Biochemist: The target is dihydroneopterin aldolase from Campylobacterales: MKIHINDLNFKCIIGILDFERIKKQKVVIDLSFEYEFSKDKFINYAEVSKLLKTTMKKEKFLLLEDAILHIENLLNSTYNISNLYIKISKPNILTNCIVSLSNK

The starting design is a 75-residue minibinder: SEAEMYIPGYLIRHTANDDGTITARIYDLDDEDEDGRPTRVTIPKAEFGEYLANMVESLGPDAEYDAAAFAALLQ

Computed backbone of the complex, before any changes:
Amino acid sequence: MKIHINDLNFKCIIGILDFERIKKQKVVIDLSFEYEFSKDKFINYAEVSKLLKTTMKKEKFLLLEDAILHIENLLNSTYNISNLYIKISKPNILTNCIVSLSNK
Amino acid sequence: SEAEMYIPGYLIRHTANDDGTITARIYDLDDEDEDGRPTRVTIPKAEFGEYLANMVESLGPDAEYDAAAFAALLQ
Repeated sequence: MKIHINDLNFKCIIGILDFERIKKQKVVIDLSFEYEFSKDKFINYAEVSKLLKTTMKKEKFLLLEDAILHIENLLNSTYNISNLYIKISKPNILTNCIVSLSNK
Repeated sequence: SEAEMYIPGYLIRHTANDDGTITARIYDLDDEDEDGRPTRVTIPKAEFGEYLANMVESLGPDAEYDAAAFAALLQ
């Protein structure tokens, strides 16, 4: 079974620029992963969404690369999943484009 | 049609799509930083009935939902 979680959005501290260290900015996370669907392997998507949001707000990552690596490790160690795709976007950092990084 | 589930801190609305999937829209009731646009989760309809049963069991008495509305999604 494949689950898609899209447009997980909130504000947090992320980035290396001086203003990024003190002012929250909007981030958008899109992710998908596969898992074997059974009672013992049930994955609550509301809990996944909350975990990502809480982690991003707590860690205040410097680089998007750091955030992606941390979240990959966190999800793979918390759930029995495979083929994790994750993209983190900063839609408001530039006036004319969206800056994003993905693991694939 | 649409079915709702309330759990502590969340409102989750489910709808069936024409492509054989279920969309869950998650509203985080405690997050001031959300811009009002819900997170969207896509789940295959064919497996959603068992997924729903497991979710309801794991949430126990903390979930408020209309079982008839969810049954209608699976038709």

How does it sit?

Structural biologist: Every structure and binding effect here comes from computation, not measurement. The binder's fourth strand pairs with a target strand, R40 and T42 making backbone hydrogen bonds with target N6 and H4. Binder I12, H14, A24, I26, V41 and I43 gather around target Y45. The binder's first helix, including Y51 and M55, covers target F37, F42 and Y45, and an aspartate-rich loop faces target lysines.

Biochemist: With that as the working design, would R40Y plus V41M make the binder better?

Structural biologist: Probably not; it looks far worse. On the fourth strand, R40 forms a salt bridge with target D7, and V41 rests against target I5 and Y45. Tyrosine removes the charge and methionine needs more room, but the variant cannot be placed reliably, and neither change can be blamed alone.

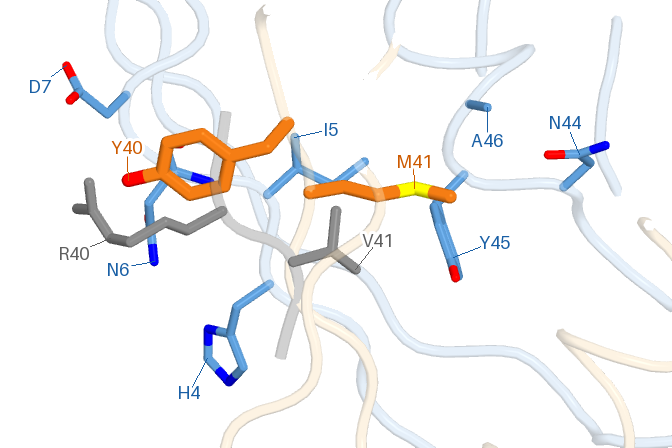
R40Y and V41M are overlaid on the earlier pose near target I5, N6, D7 and Y45, with old side chains gray, new ones orange and target residues blue. The close-ups each come from a single predicted structure, whose polar contacts are dashed; some don't hold up in repeat predictions, and the text doesn't count them.

Biochemist: Does T42I reduce affinity for the target?

Structural biologist: Yes, predicted affinity drops sharply, and no dependable binding mode emerges. T42 bonds to target H4 through its backbone, which isoleucine could also do, so the contacts don't explain this.

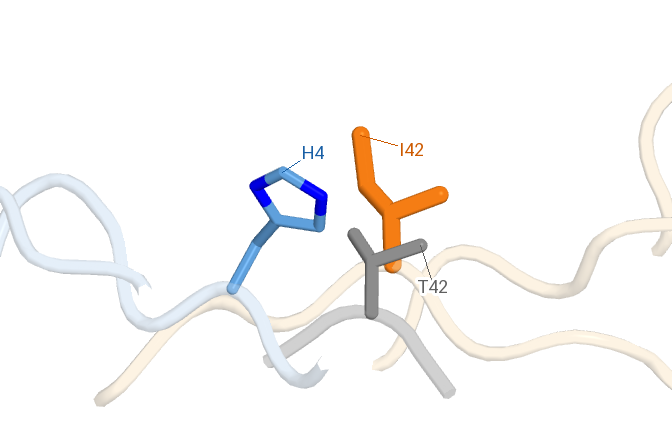
T42I is overlaid on the earlier pose beside target H4.

Biochemist: Does D35N give the target a stronger partner than the working design?

Structural biologist: No, a much weaker one is predicted, with uncertain placement. Loop residue D35 pairs with target K26. Asparagine has a similar shape but no charge, so losing that salt bridge may contribute.

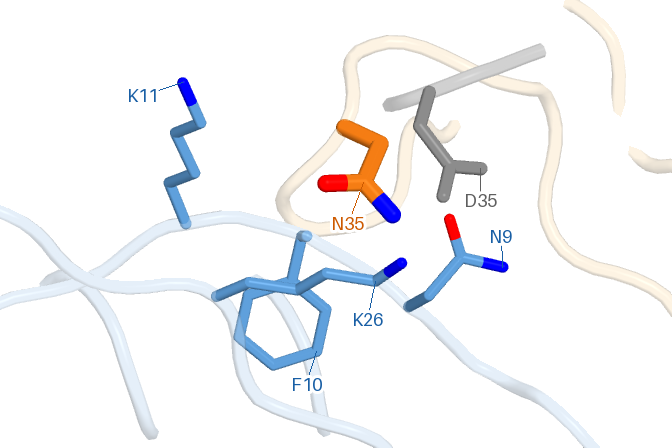
D35N is overlaid on the earlier pose near target N9, K11 and K26.

Biochemist: What happens to binding if we go with M55Q?

Structural biologist: Modelled binding gets far weaker. M55 reaches from the first helix to the rings of target F42 and Y45. A polar amide probably suits that greasy patch poorly, though there is no trustworthy pose to inspect.

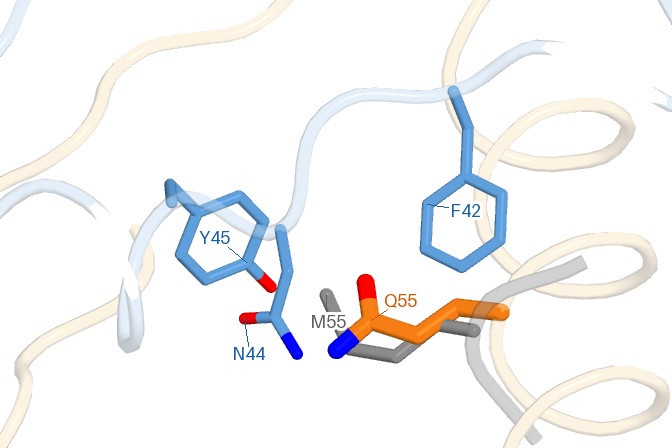
M55Q is shown with target F42, N44 and Y45.

Biochemist: How does D35I affect affinity?

Structural biologist: Predicted affinity decreases. Isoleucine trades the salt bridge to target K26 for packing against target N9, F10 and K11. Binder Y10 and I26 gain contact with target A46, while binder D33 leaves target K11. Together with D35N, this suggests the negative charge is useful in the starting design.

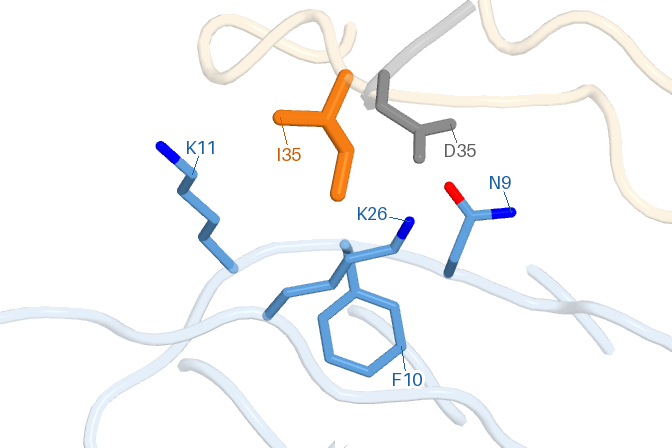
D35I is shown with target N9, F10, K11 and K26.

Biochemist: Does the variant with Y10F and G36A lose or gain affinity?

Structural biologist: It gains predicted affinity and becomes the working design. On the second strand, Y10 lies against target K50; without the hydroxyl, the ring also meets target A46. In the loop, A36 only grazes target N9. Binder I26 now packs against target A46 and binder R37 against target N9, although binder D31 loses target K57 and D33 loses target K11 and K24. Closer nonpolar packing may explain the gain, but the two changes can't be separated.

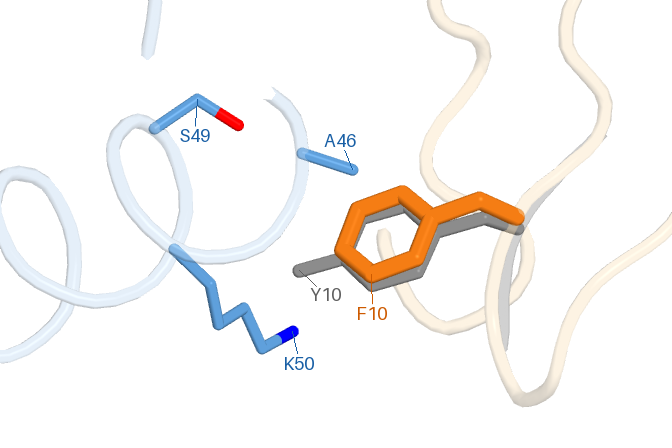
Y10F is shown with target A46, S49 and K50.

Biochemist: Would F10I with R40Q improve on that?

Structural biologist: Probably not; it looks worse. Isoleucine loses the ring's hold on target A46 and K50, and binder D28 loses a salt bridge to that lysine. Q40 keeps the backbone bond to target N6. The missing ring seems the likelier cause, though this step doesn't isolate it.

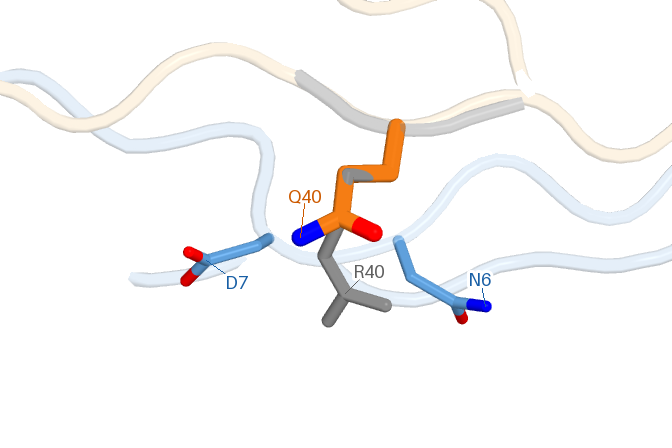
R40Q is shown with target N6 and D7.

Biochemist: Do R37L and N54Y together reduce affinity?

Structural biologist: Yes, they reduce it in the prediction. In the loop, L37 keeps the backbone hydrogen bond to target N9 but loses arginine's packing there and its salt bridge to target D7, which binder R40 takes up. On the helix, Y54 touches target F37 and S38, whereas N54 touches F37 and F42. Either change could be responsible.

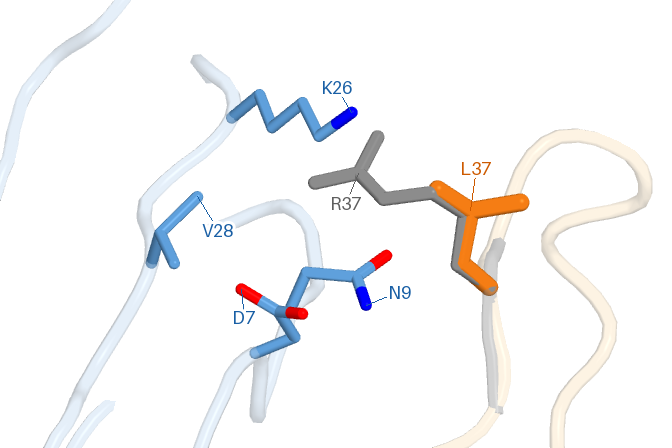
R37L is shown with target D7, N9, K26 and V28.

Biochemist: Does M55F make a stronger partner?

Structural biologist: No, the computed result is a far weaker one, without a settled pose. Methionine lies against target F42, and a rigid ring may not fit there. Since glutamine also fares badly, the site seems to need both flexibility and nonpolar character.

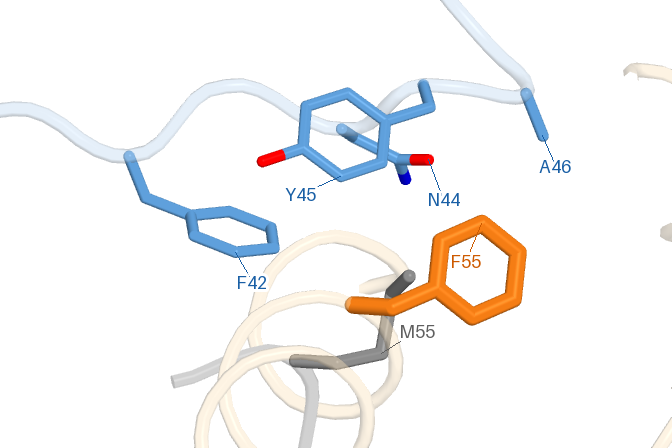
M55F is overlaid on the earlier pose near target F42 and Y45.

Biochemist: What happens with R37M?

Structural biologist: Predicted binding gets weaker. Methionine only brushes target N9, losing the backbone bond there and the salt bridge to target D7, and binder N54 leaves target F42. Binder R40 picks up target D7 and binder D28 leans on target K50, but these apparently don't compensate.

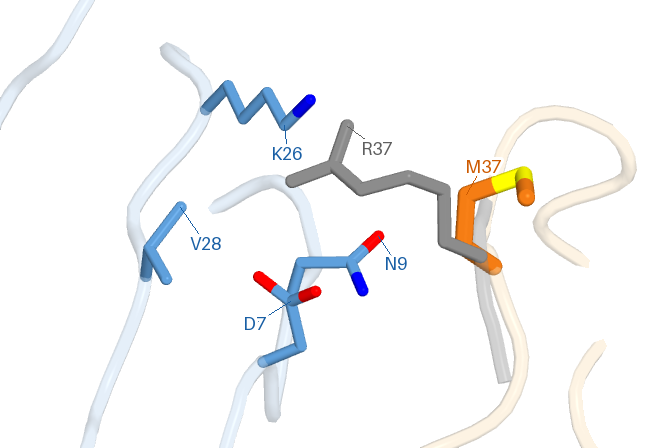
R37M is shown with target D7, N9, K26 and V28.

Biochemist: What is the effect of I43L on affinity?

Structural biologist: Computed affinity increases, and L43 joins the working design. This fourth-strand residue keeps target Y45 and now reaches target I3, although binder D28 loses its salt bridge to target K50. Branching farther from the backbone probably fills this hydrophobic space better.

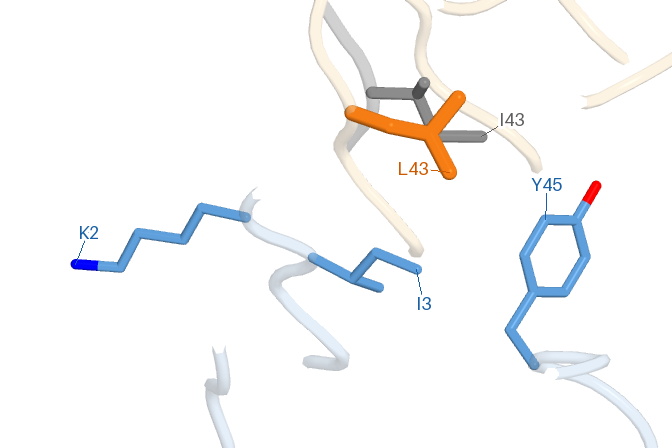
I43L is shown with target K2, I3 and Y45.

Biochemist: Does pairing E47N with E50N lose or gain affinity?

Structural biologist: Neither; predicted affinity is about the same, and the changes aren't kept. Helix residue 47 retains target M1 but loses F37, residue 50 stays on target F37, and binder L43 slips off target Y45. Neither glutamate has a salt bridge to the target, which may be why their charges seem dispensable.

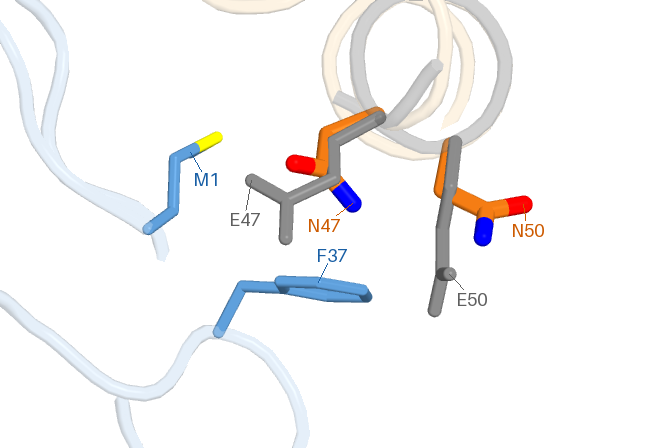
E47N and E50N are shown with target M1 and F37.

Biochemist: Does T42I, made on the current working design, give a stronger partner?

Structural biologist: Yes, a stronger one is predicted, and it is kept. I42 preserves the backbone bond to target H4 and adds packing against that histidine. Binder L43 also reaches target M1, and binder N54 bonds to the backbone of target K41. Isoleucine suits strands, yet this same change fares very badly in the starting design. Perhaps the intervening changes steady the interface enough to accommodate it.

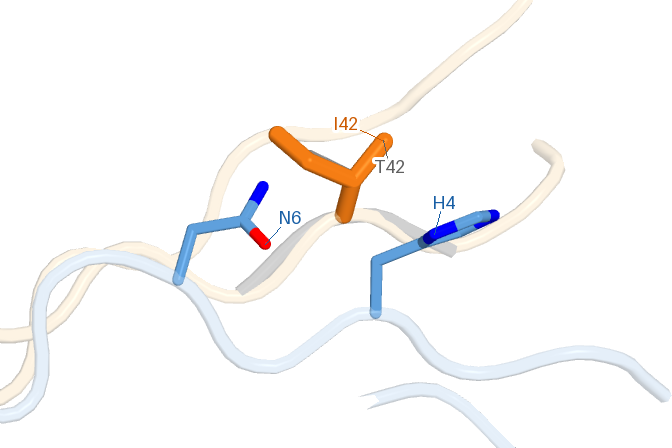
T42I is shown with target H4 and N6.

Biochemist: Would Y51N make the binder better?

Structural biologist: Probably not; it looks far worse, with no convincing placement. From the helix, Y51 touches target M1, Y35, F37, F42 and Y45 and hydrogen-bonds to the backbone of target I43. Asparagine is presumably too small and polar to fill that aromatic pocket.

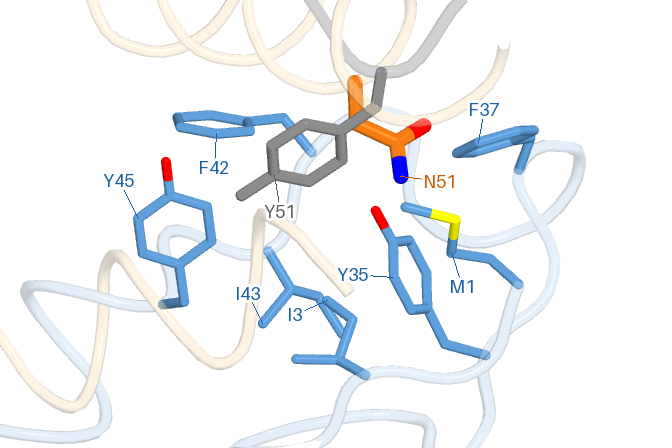
Y51N is overlaid on the earlier pose among target M1, Y35, F37, F42, I43 and Y45.

Biochemist: Does R37L alone reduce affinity?

Structural biologist: Yes, the predicted drop is large. The backbone bond to target N9 survives, but the packing there and the salt bridge to target D7 go, as does binder N54's bond to target K41. Binder R40 again takes up target D7. Arginine's reach and charge at 37 seem worth having despite the like charge of nearby target K26.

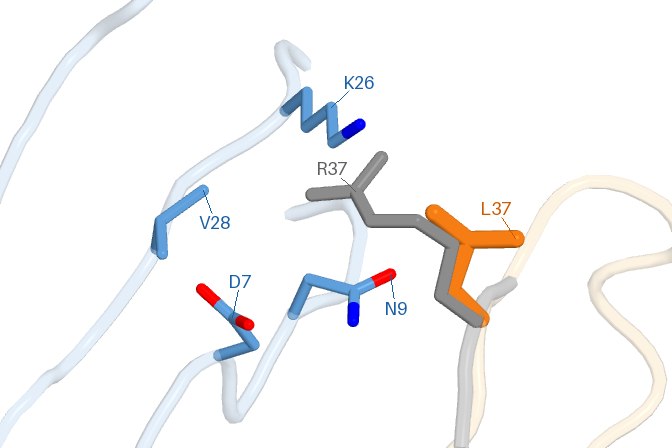
R37L is shown beside target D7, N9, K26 and V28.

Biochemist: Do L43K and E50I give the target a stronger partner?

Structural biologist: No, a far weaker one is expected, and its pose is unresolved. L43 nestles among target M1, I3 and Y45, while E50 rests on target F37. Burying lysine's charge is a plausible cause, but E50I may contribute.

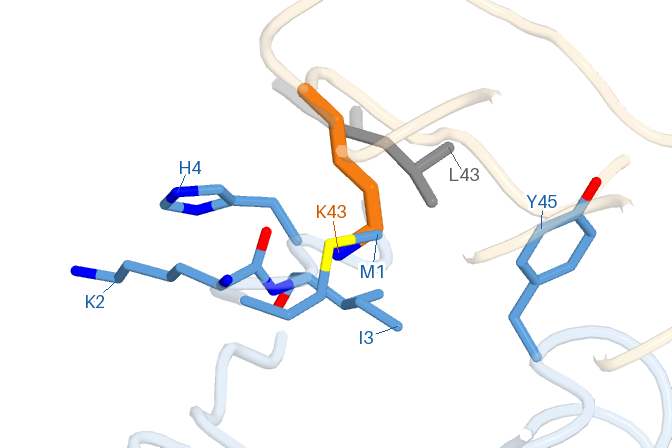
L43K is overlaid on the earlier pose near target M1, I3 and Y45.

Biochemist: What happens to binding with D30M?

Structural biologist: It weakens in the model. Loop residue D30 lightly touches target K50, whereas methionine finds no lasting partner. Binder F10 and I26 lose target A46, and binder Y51 loses target Y35. Attraction to the lysine may help keep the binder's sheet seated.

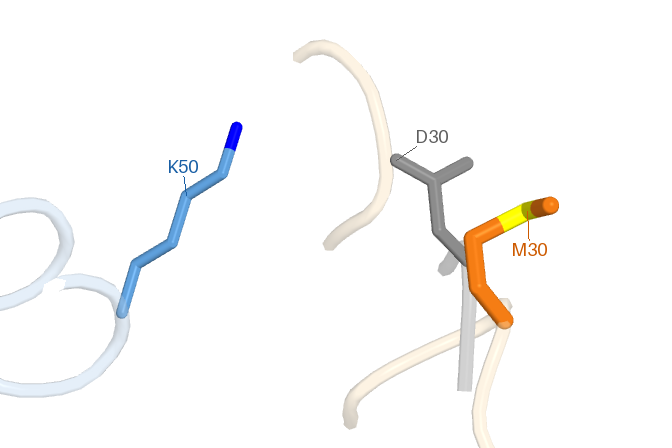
D30M is shown with target K50.

Biochemist: How does I26L affect affinity?

Structural biologist: Predicted affinity increases, and the change is kept. On the third strand, leucine touches target Y45 and A46 just as isoleucine does. Binder E57 gains a salt bridge to target K39, while binder Y51 loses target Y35 and N54 loses its bond to target K41. A subtle reseating is possible, but the contacts don't clearly explain the gain.

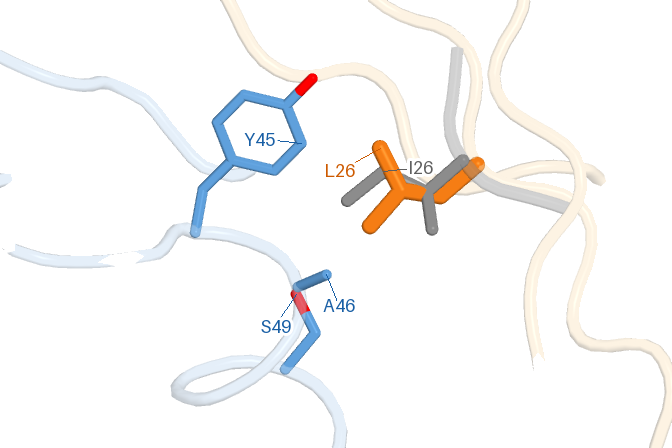
I26L is shown with target Y45, A46 and S49.

Biochemist: Which design ranks best overall?

Structural biologist: The one carrying Y10F, I26L, G36A, T42I and I43L, which has a confidently modelled interface and is predicted to bind far better than the start: SEAEMYIPGFLIRHTANDDGTITARLYDLDDEDEDARPTRVILPKAEFGEYLANMVESLGPDAEYDAAAFAALLQ

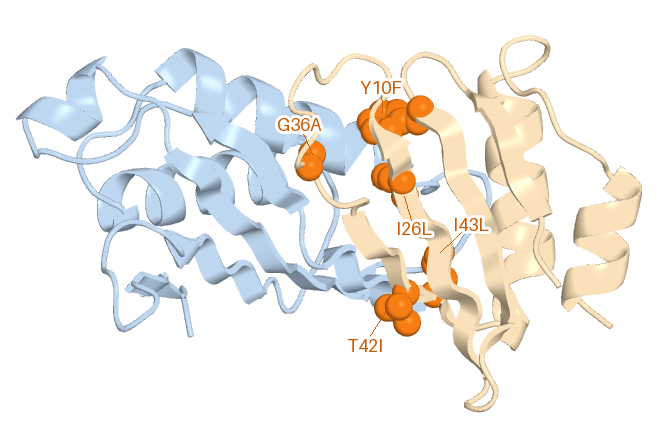
The whole final complex is shown with the target pale blue, the binder pale orange and side chains that differ from the start as orange spheres.

Biochemist: So what does this target want from a binder?

Structural biologist: The predictions favor backbone pairing with target H4 and N6, beside a largely hydrophobic surround for target F42 and Y45. On the binder, that means leucines at 26 and 43, a large aromatic tyrosine at 51 and flexible methionine at 55. Phenylalanine at 10 appears to suit target A46 and K50, though it is never changed alone, and isoleucine at 42 helps or harms depending on the rest of the design. At the edge, they favor arginine at 37 for target D7 and N9, and aspartates at 30 and 35 near target lysines, while 47 and 50 tolerate asparagine.

They argue against removing those loop charges, shrinking 51, putting an amide or a rigid ring at 55 and, less certainly, burying a charge at 43.